# Side chains at the interface of a minibinder and a BrnT family toxin

The target is a BrnT family toxin.

Target sequence: MELDLIDAQIDLNSFSPREIEEILEDPFAVRFLPDHDRQDGESRYYMLGRTVADRFLFLAFSTDGKKARIYAVREMTDGENRFYDRKYAQYK

Starting minibinder sequence: SRAERIIREIAEELESEGVDEKLIKEFVKLLRKAKLTDRMLELIKEIVKVKAKMFKILVEPGEDGREERRERMEIMLRQLMMFLREIIRQQ

Here is the predicted structure of the unmutated complex.
């Protein structure tokens, strides 16, 4: 998977490209509806996901059909983490 | 049974994505052992379908991206398998 980080406000000392891929691979990731930025022809996605090492992250990205453009990566807020945990619990 | 129909549909989806046959067989075995409700099996089927669609739009289309899409699906699948093993352990 090609990750485009050029426009991202990402602290690469805090978040690795592999962790971003792990959010995309998280089967229990919660995806929010695409945003309304249709002017450039790309849909923007927001995700809450858990890495293999149990980091709980927020991810904002778009795609052109062959690569992921990453806009933001950060830790979940407490509210986001509770939402993710509630959704995850329904799989039990 | 309905549960067995849903499990077969999940396996067929994974087969269509090129997932390794041995891994699919192991996953199906875990689905049966976890004794999930029909509702939970439908949710797992939806996860598989959503991730397959997602990797089709994040990875090079067509044959050039086929191997990577398979690899990403298998990584996701192994995480589902870890989840199922935990459910089974708690029984």
């Amino acid at each position: 998977m090609e990750l485009d980080l050029i426009d991202a406000q990402i602290d690469l000392n805090s978040f690795s490209p592999r962790e971003i891929e792990e959010i995309l691979e998280d089967p229990f990731a919660v995806r929010f509806l695409p945003d309304h930025d249709r002017q450039d022809g790309e849909s923007r996605y927001y995700m809450l996901g858990r890495t293999v090492a149990d980091r709980f992250l927020f991810l904002a990205f778009s795609t052109d059909g062959k690569k992921a453009r990453i806009y933001a990566v950060r830790e979940m807020t407490d509210g986001e983490n509770r939402f993710y945990d509630r959704k995850y619990a329904q799989y039990k | 049974s309905r549960a067995e129909r849903i499990i077969r549909e999940i396996a067929e989806e994974l087969e269509s994505e090129g997932v390794d046959e041995k891994l699919i067989k192991e996953f199906v075995k875990l689905l049966r052992k976890a004794k999930l409700t029909d509702r939970m099996l439908e949710l797992i089927k939806e996860i598989v379908k959503v991730k397959a669609k997602m990797f089709k739009i994040l990875v090079e289309p067509g044959e050039d991206g086929r191997e990577e899409r398979r690899e990403r699906m298998e990584i996701m699948l192994r995480q589902l398998m870890m989840f199922l093993r935990e459910i089974i352990r708690q029984q």

The structures and binding effects described here are all computed predictions rather than measurements.

## Binder helices 3 and 4 and their connecting loop

Round 1 makes K51E in the binder's helix 3, and the variant scores far below the starting design. The lysine hydrogen-bonds to the backbone of target L24 and D26 and lies against target P27. With glutamate, no reliable binding arrangement emerges. A carboxylate cannot donate hydrogen bonds to backbone carbonyls, which is probably the main loss, and the acidic surroundings may add repulsion.

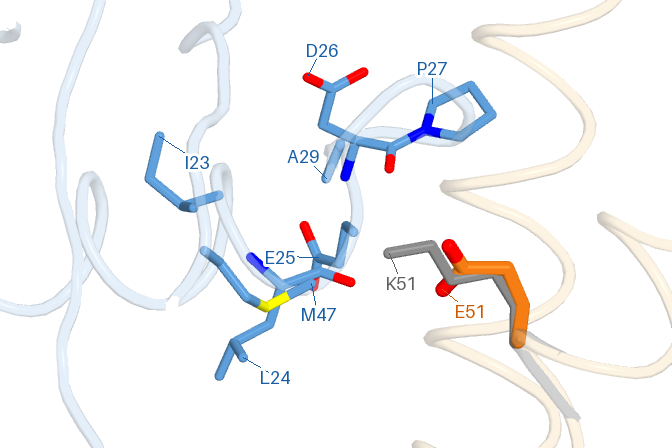
K51E laid onto the earlier design's pose, with the old side chain in gray, the new one in orange and target residues, including L24, D26 and P27, in blue. The close-ups each come from a single predicted structure, whose polar contacts are dashed; the discussion ignores those that don't recur across predictions.

In round 2, E68R in helix 4 ranks lower than the start. The glutamate rests against target M1 and hydrogen-bonds to its backbone, whereas arginine only grazes that residue. The target's amino terminus likely suits an acidic hydrogen-bond acceptor better than a positive side chain.

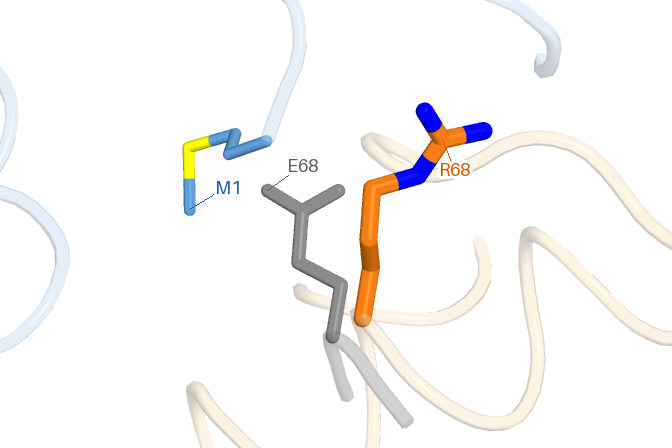
E68R beside target M1.

L80F, in round 3, is predicted to weaken binding greatly. From helix 4, the leucine meets target P27 and F28, and with phenylalanine the complex can no longer be modelled with confidence. Both side chains are hydrophobic, so the likely problem is fitting a larger, rigid ring into the same space.

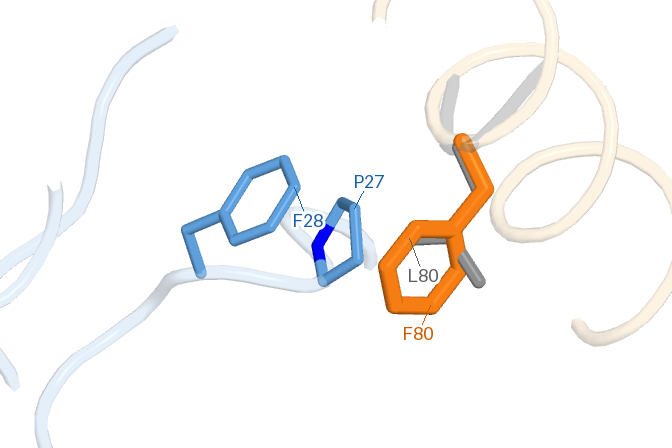
L80F laid onto the earlier design's pose, with target P27 and F28.

Round 4 puts P61D in the connecting loop and ranks about level with the start. Proline only brushes target G65 and K66, and aspartate finds no lasting partner, despite that nearby lysine. This side chain seems to contribute little, and the proline stays.

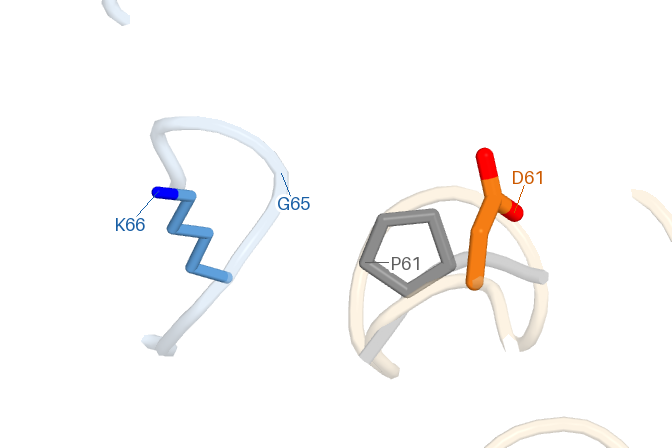
P61D near target G65 and K66.

With I75K in round 5, the design scores far below the start. The isoleucine, in helix 4, lies against target E25. One might expect lysine to form a salt bridge there, but the variant has no dependable docked position. Possibly the nonpolar packing matters more than an added charge, particularly as binder R72 already pairs with that glutamate.

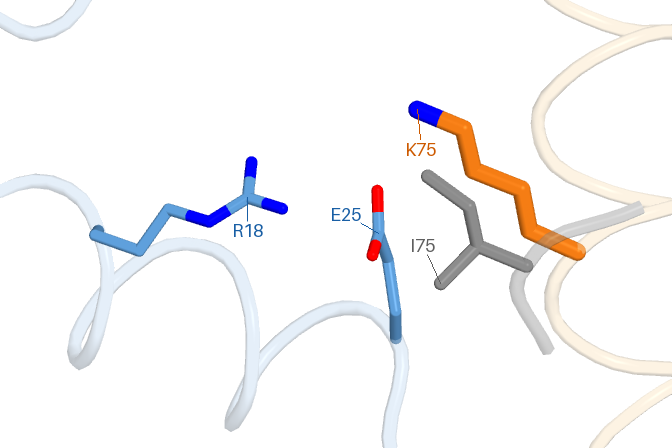
I75K with target R18 and E25.

Round 6 makes the loop substitution E60G, which is predicted to strengthen binding. The glutamate leans on target K66, while the glycine instead forms a main-chain hydrogen bond with the backbone of target G65. Helix 3 also gains contacts, binder M54 with target M47 and binder V59 with target M1. Glycine allows backbone angles that other residues disfavor, and this may let the loop and the adjoining helix settle closer. E60G is carried forward in the best design so far.

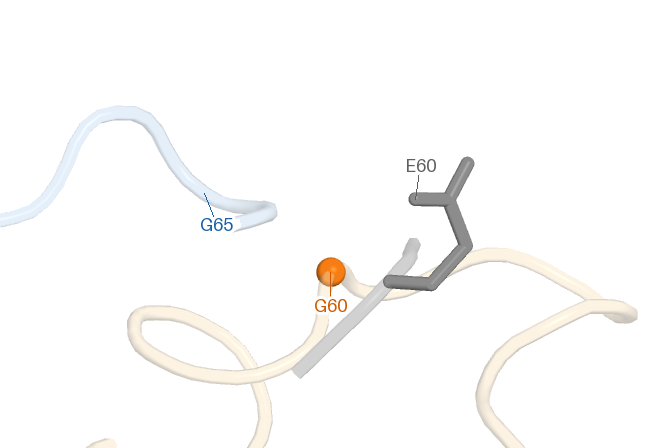
E60G near target G65, with the old binder laid onto the new pose.

## The surface around target E25, P27 and F28

In round 7, I47A ranks far lower than the E60G design. Isoleucine reaches from the middle of helix 3 to target P27, F28 and Y91, but alanine retains only Y91. Farther along the helix, binder I57 loses its backbone hydrogen bond to target T63. Shortening the side chain probably leaves a hydrophobic gap and disturbs how the helix sits.

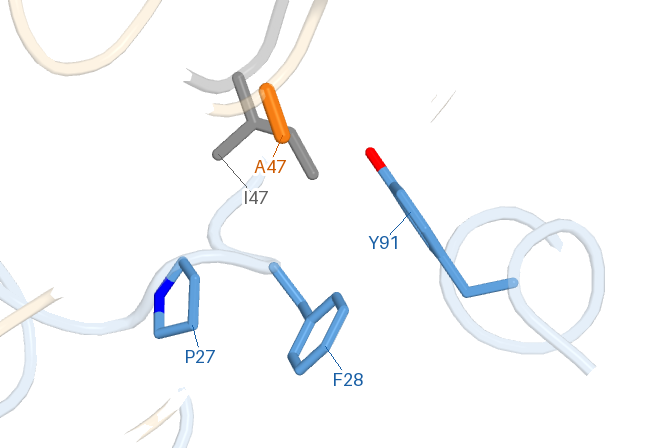
I47A with target P27, F28 and Y91.

Round 8 tries K51L, and predicted binding weakens sharply. Leucine offers a hydrocarbon surface that could in principle meet target P27, but it cannot replace the lysine's hydrogen bonds to the backbone of target L24 and D26. The binder's placement becomes uncertain, as it does with K51E. Since a neutral replacement also fares badly, the missing amino group is a better common explanation than charge repulsion.

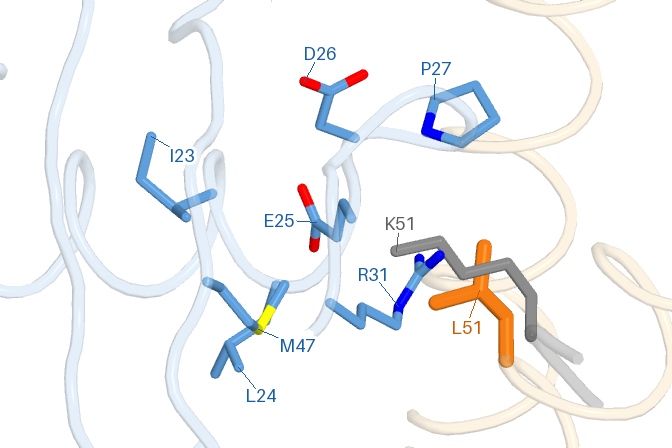
K51L among target residues including L24, D26 and P27.

R72A, the substitution in round 9, scores far below the best design so far. This helix 4 arginine forms salt bridges with target E21 and E25 and touches target M1, though it also sits near the positive target R18. Alanine keeps no stable contact. Binder F55, V59 and F83 also lose touch with target L24, M1 and K92, respectively, while binder L58 gains a backbone hydrogen bond to target T63. The arginine's interactions appear to be worth much more than any relief from repulsion.

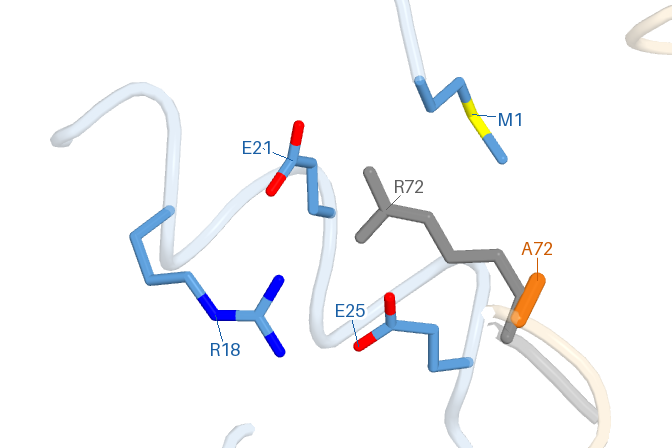
R72A with target M1, R18, E21 and E25.

Round 10 introduces I47L, which ranks far lower than the best design so far. Leucine still reaches target F28 and Y91 but misses P27. Elsewhere, binder M40 picks up target Q90 and binder V59 parts from target M1. Leucine and isoleucine are isomers, so volume alone is not enough. Both I47A and I47L lose target P27, suggesting that isoleucine's branch near the backbone is what fits against the proline ring.

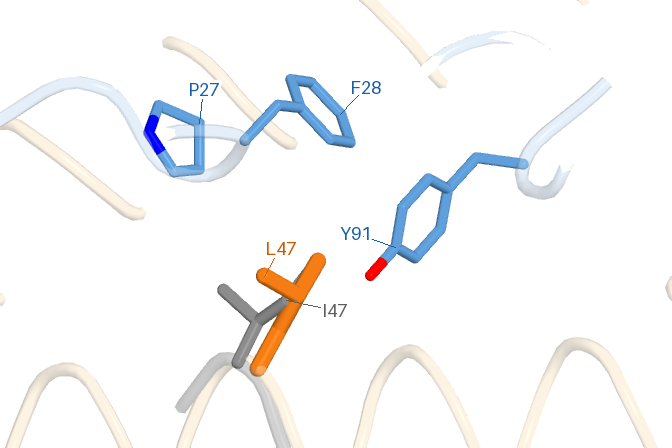
I47L with target P27, F28 and Y91.

In round 11, R72Y is predicted to weaken binding by a wide margin. No convincing complex is obtained, so the tyrosine's contacts cannot be read. It has bulk and a hydroxyl, but no positive charge to pair with target E21 and E25. Taken with R72A, this points to the salt bridges as the arginine's likely contribution.

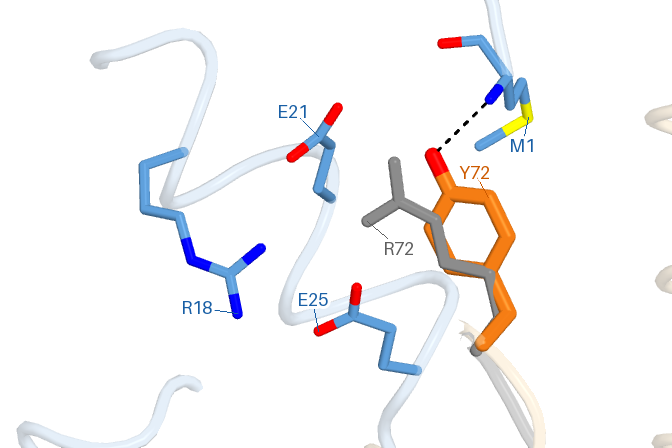
R72Y with target M1, R18, E21 and E25.

## The two ends of binder helix 3

L43W in round 12 scores far below the best design so far. The leucine, early in helix 3, sits against target Y91, and tryptophan leaves the binding mode unresolved. The indole may simply be too large to fit beside the tyrosine ring.

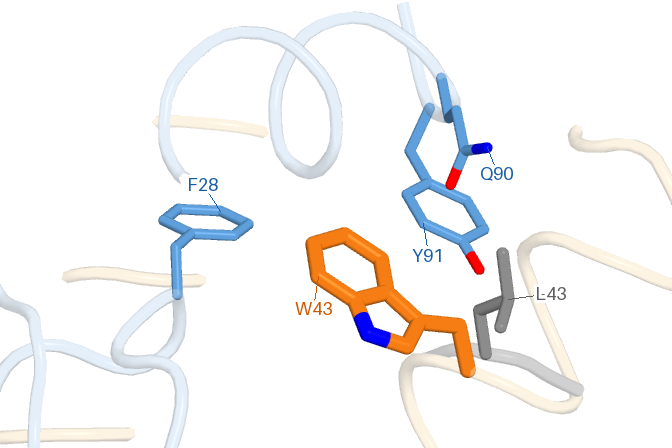
L43W with target F28, Q90 and Y91.

Round 13 makes R39T, and the design ranks lower. Arginine has only a glancing contact with target Q90, and threonine has none that persists. Several turns away, binder M54 loses target M47. So faint a local contact does not readily explain either that distant change or the outcome.

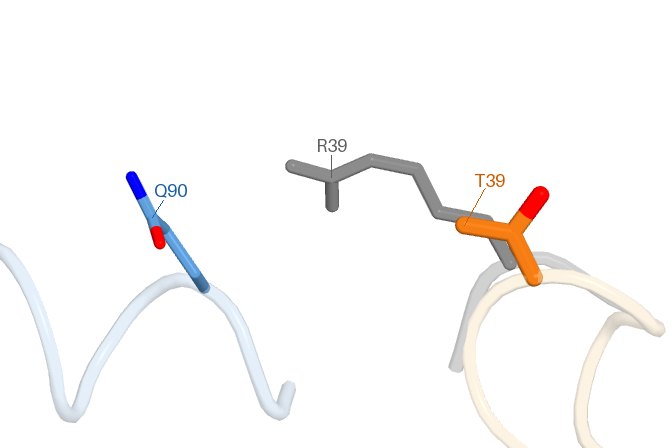
R39T near target Q90.

At the other end of the helix, V59N in round 14 is predicted to weaken binding. Valine and asparagine both contact target M1, so the partner is unchanged. A plausible reading is that a polar amide, which is costly to remove from water, matches methionine less well than valine's methyl groups do.

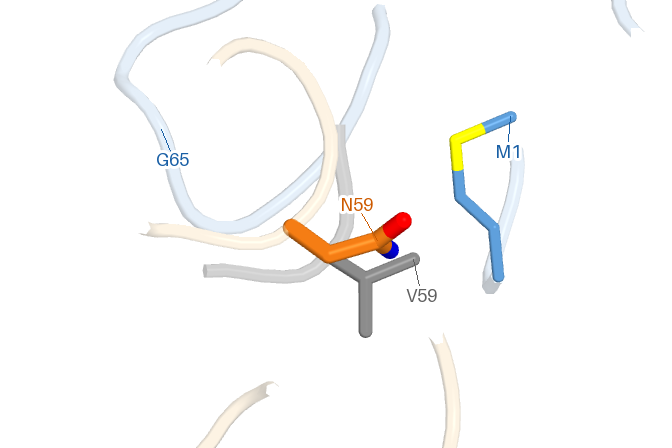
V59N with target M1 and G65.

Round 15 brings M40T, which scores above the E60G design. Threonine keeps the methionine's contact with target Y91, and binder I87 in helix 4 now reaches target K92. The shorter side chain may let the target's carboxy-terminal end lie closer to both helices. M40T is kept, making M40T+E60G the best design so far.

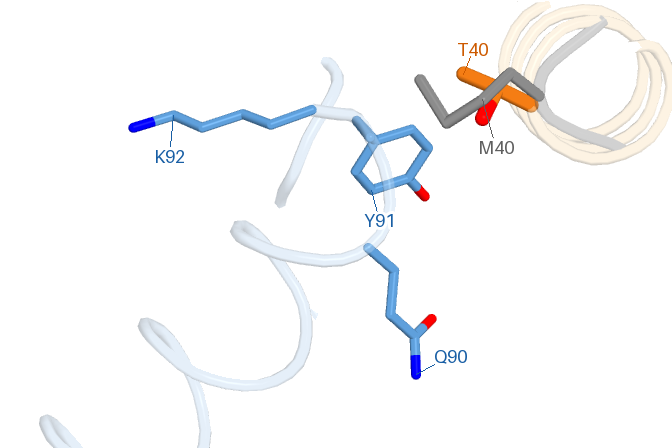
M40T with target Q90, Y91 and K92.

In round 16, L58Y ranks far lower than M40T+E60G. Tyrosine meets the same target residues as leucine: M1, L24, F61 and A68. The difference appears a turn away, where binder M54 leaves target L24 and M47 for target R31 and F61. The larger ring probably crowds this hydrophobic pocket and displaces its neighbor, and burying a hydroxyl may add to the cost.

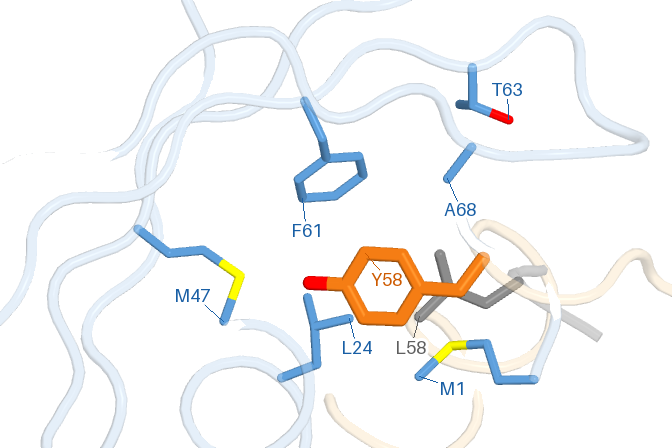
L58Y with target M1, L24, M47, F61, T63 and A68.

## The whole interface

The best design overall is M40T+E60G. It ranks far higher than the start, and its interface is predicted with confidence.

Final sequence: SRAERIIREIAEELESEGVDEKLIKEFVKLLRKAKLTDRTLELIKEIVKVKAKMFKILVGPGEDGREERRERMEIMLRQLMMFLREIIRQQ

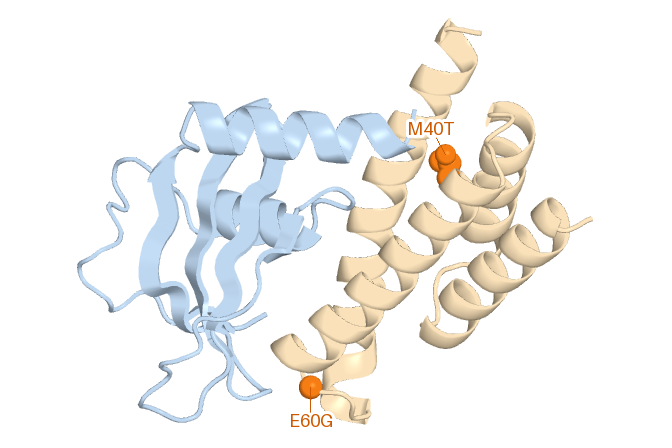
The whole final complex, with the target in pale blue, the binder in pale orange and the side chains that differ from the start as orange spheres.

The predictions favor a binder that lays helices 3 and 4 across the target's L24 to F28 segment, with hydrophobic side chains of closely matched shape. These are binder I47 against target P27, F28 and Y91, binder L43 against target Y91, binder L80 against target P27 and F28, and binder L58 in the pocket by target L24 and F61. Binder V59 and I75 are preferred over the polar replacements tried. Binder M54, F55, I57, M76, Q79, F83 and I87 extend the contact surface, though no substitution tests them.

The favored polar groups each have a specific partner: binder K51 donates hydrogen bonds to the backbone of target L24 and D26, binder E68 accepts one from the backbone of target M1, and binder R72 pairs with target E21 and E25. At the edges, smaller residues improve predicted binding, with threonine at binder position 40 and glycine at 60.

On the binder, the predictions argue against aromatic rings at 43, 58 and 80, against shortening or rebranching I47, and against removing or reversing the charges that make those polar contacts. They also favor keeping R39 over threonine, for reasons the contacts leave unclear.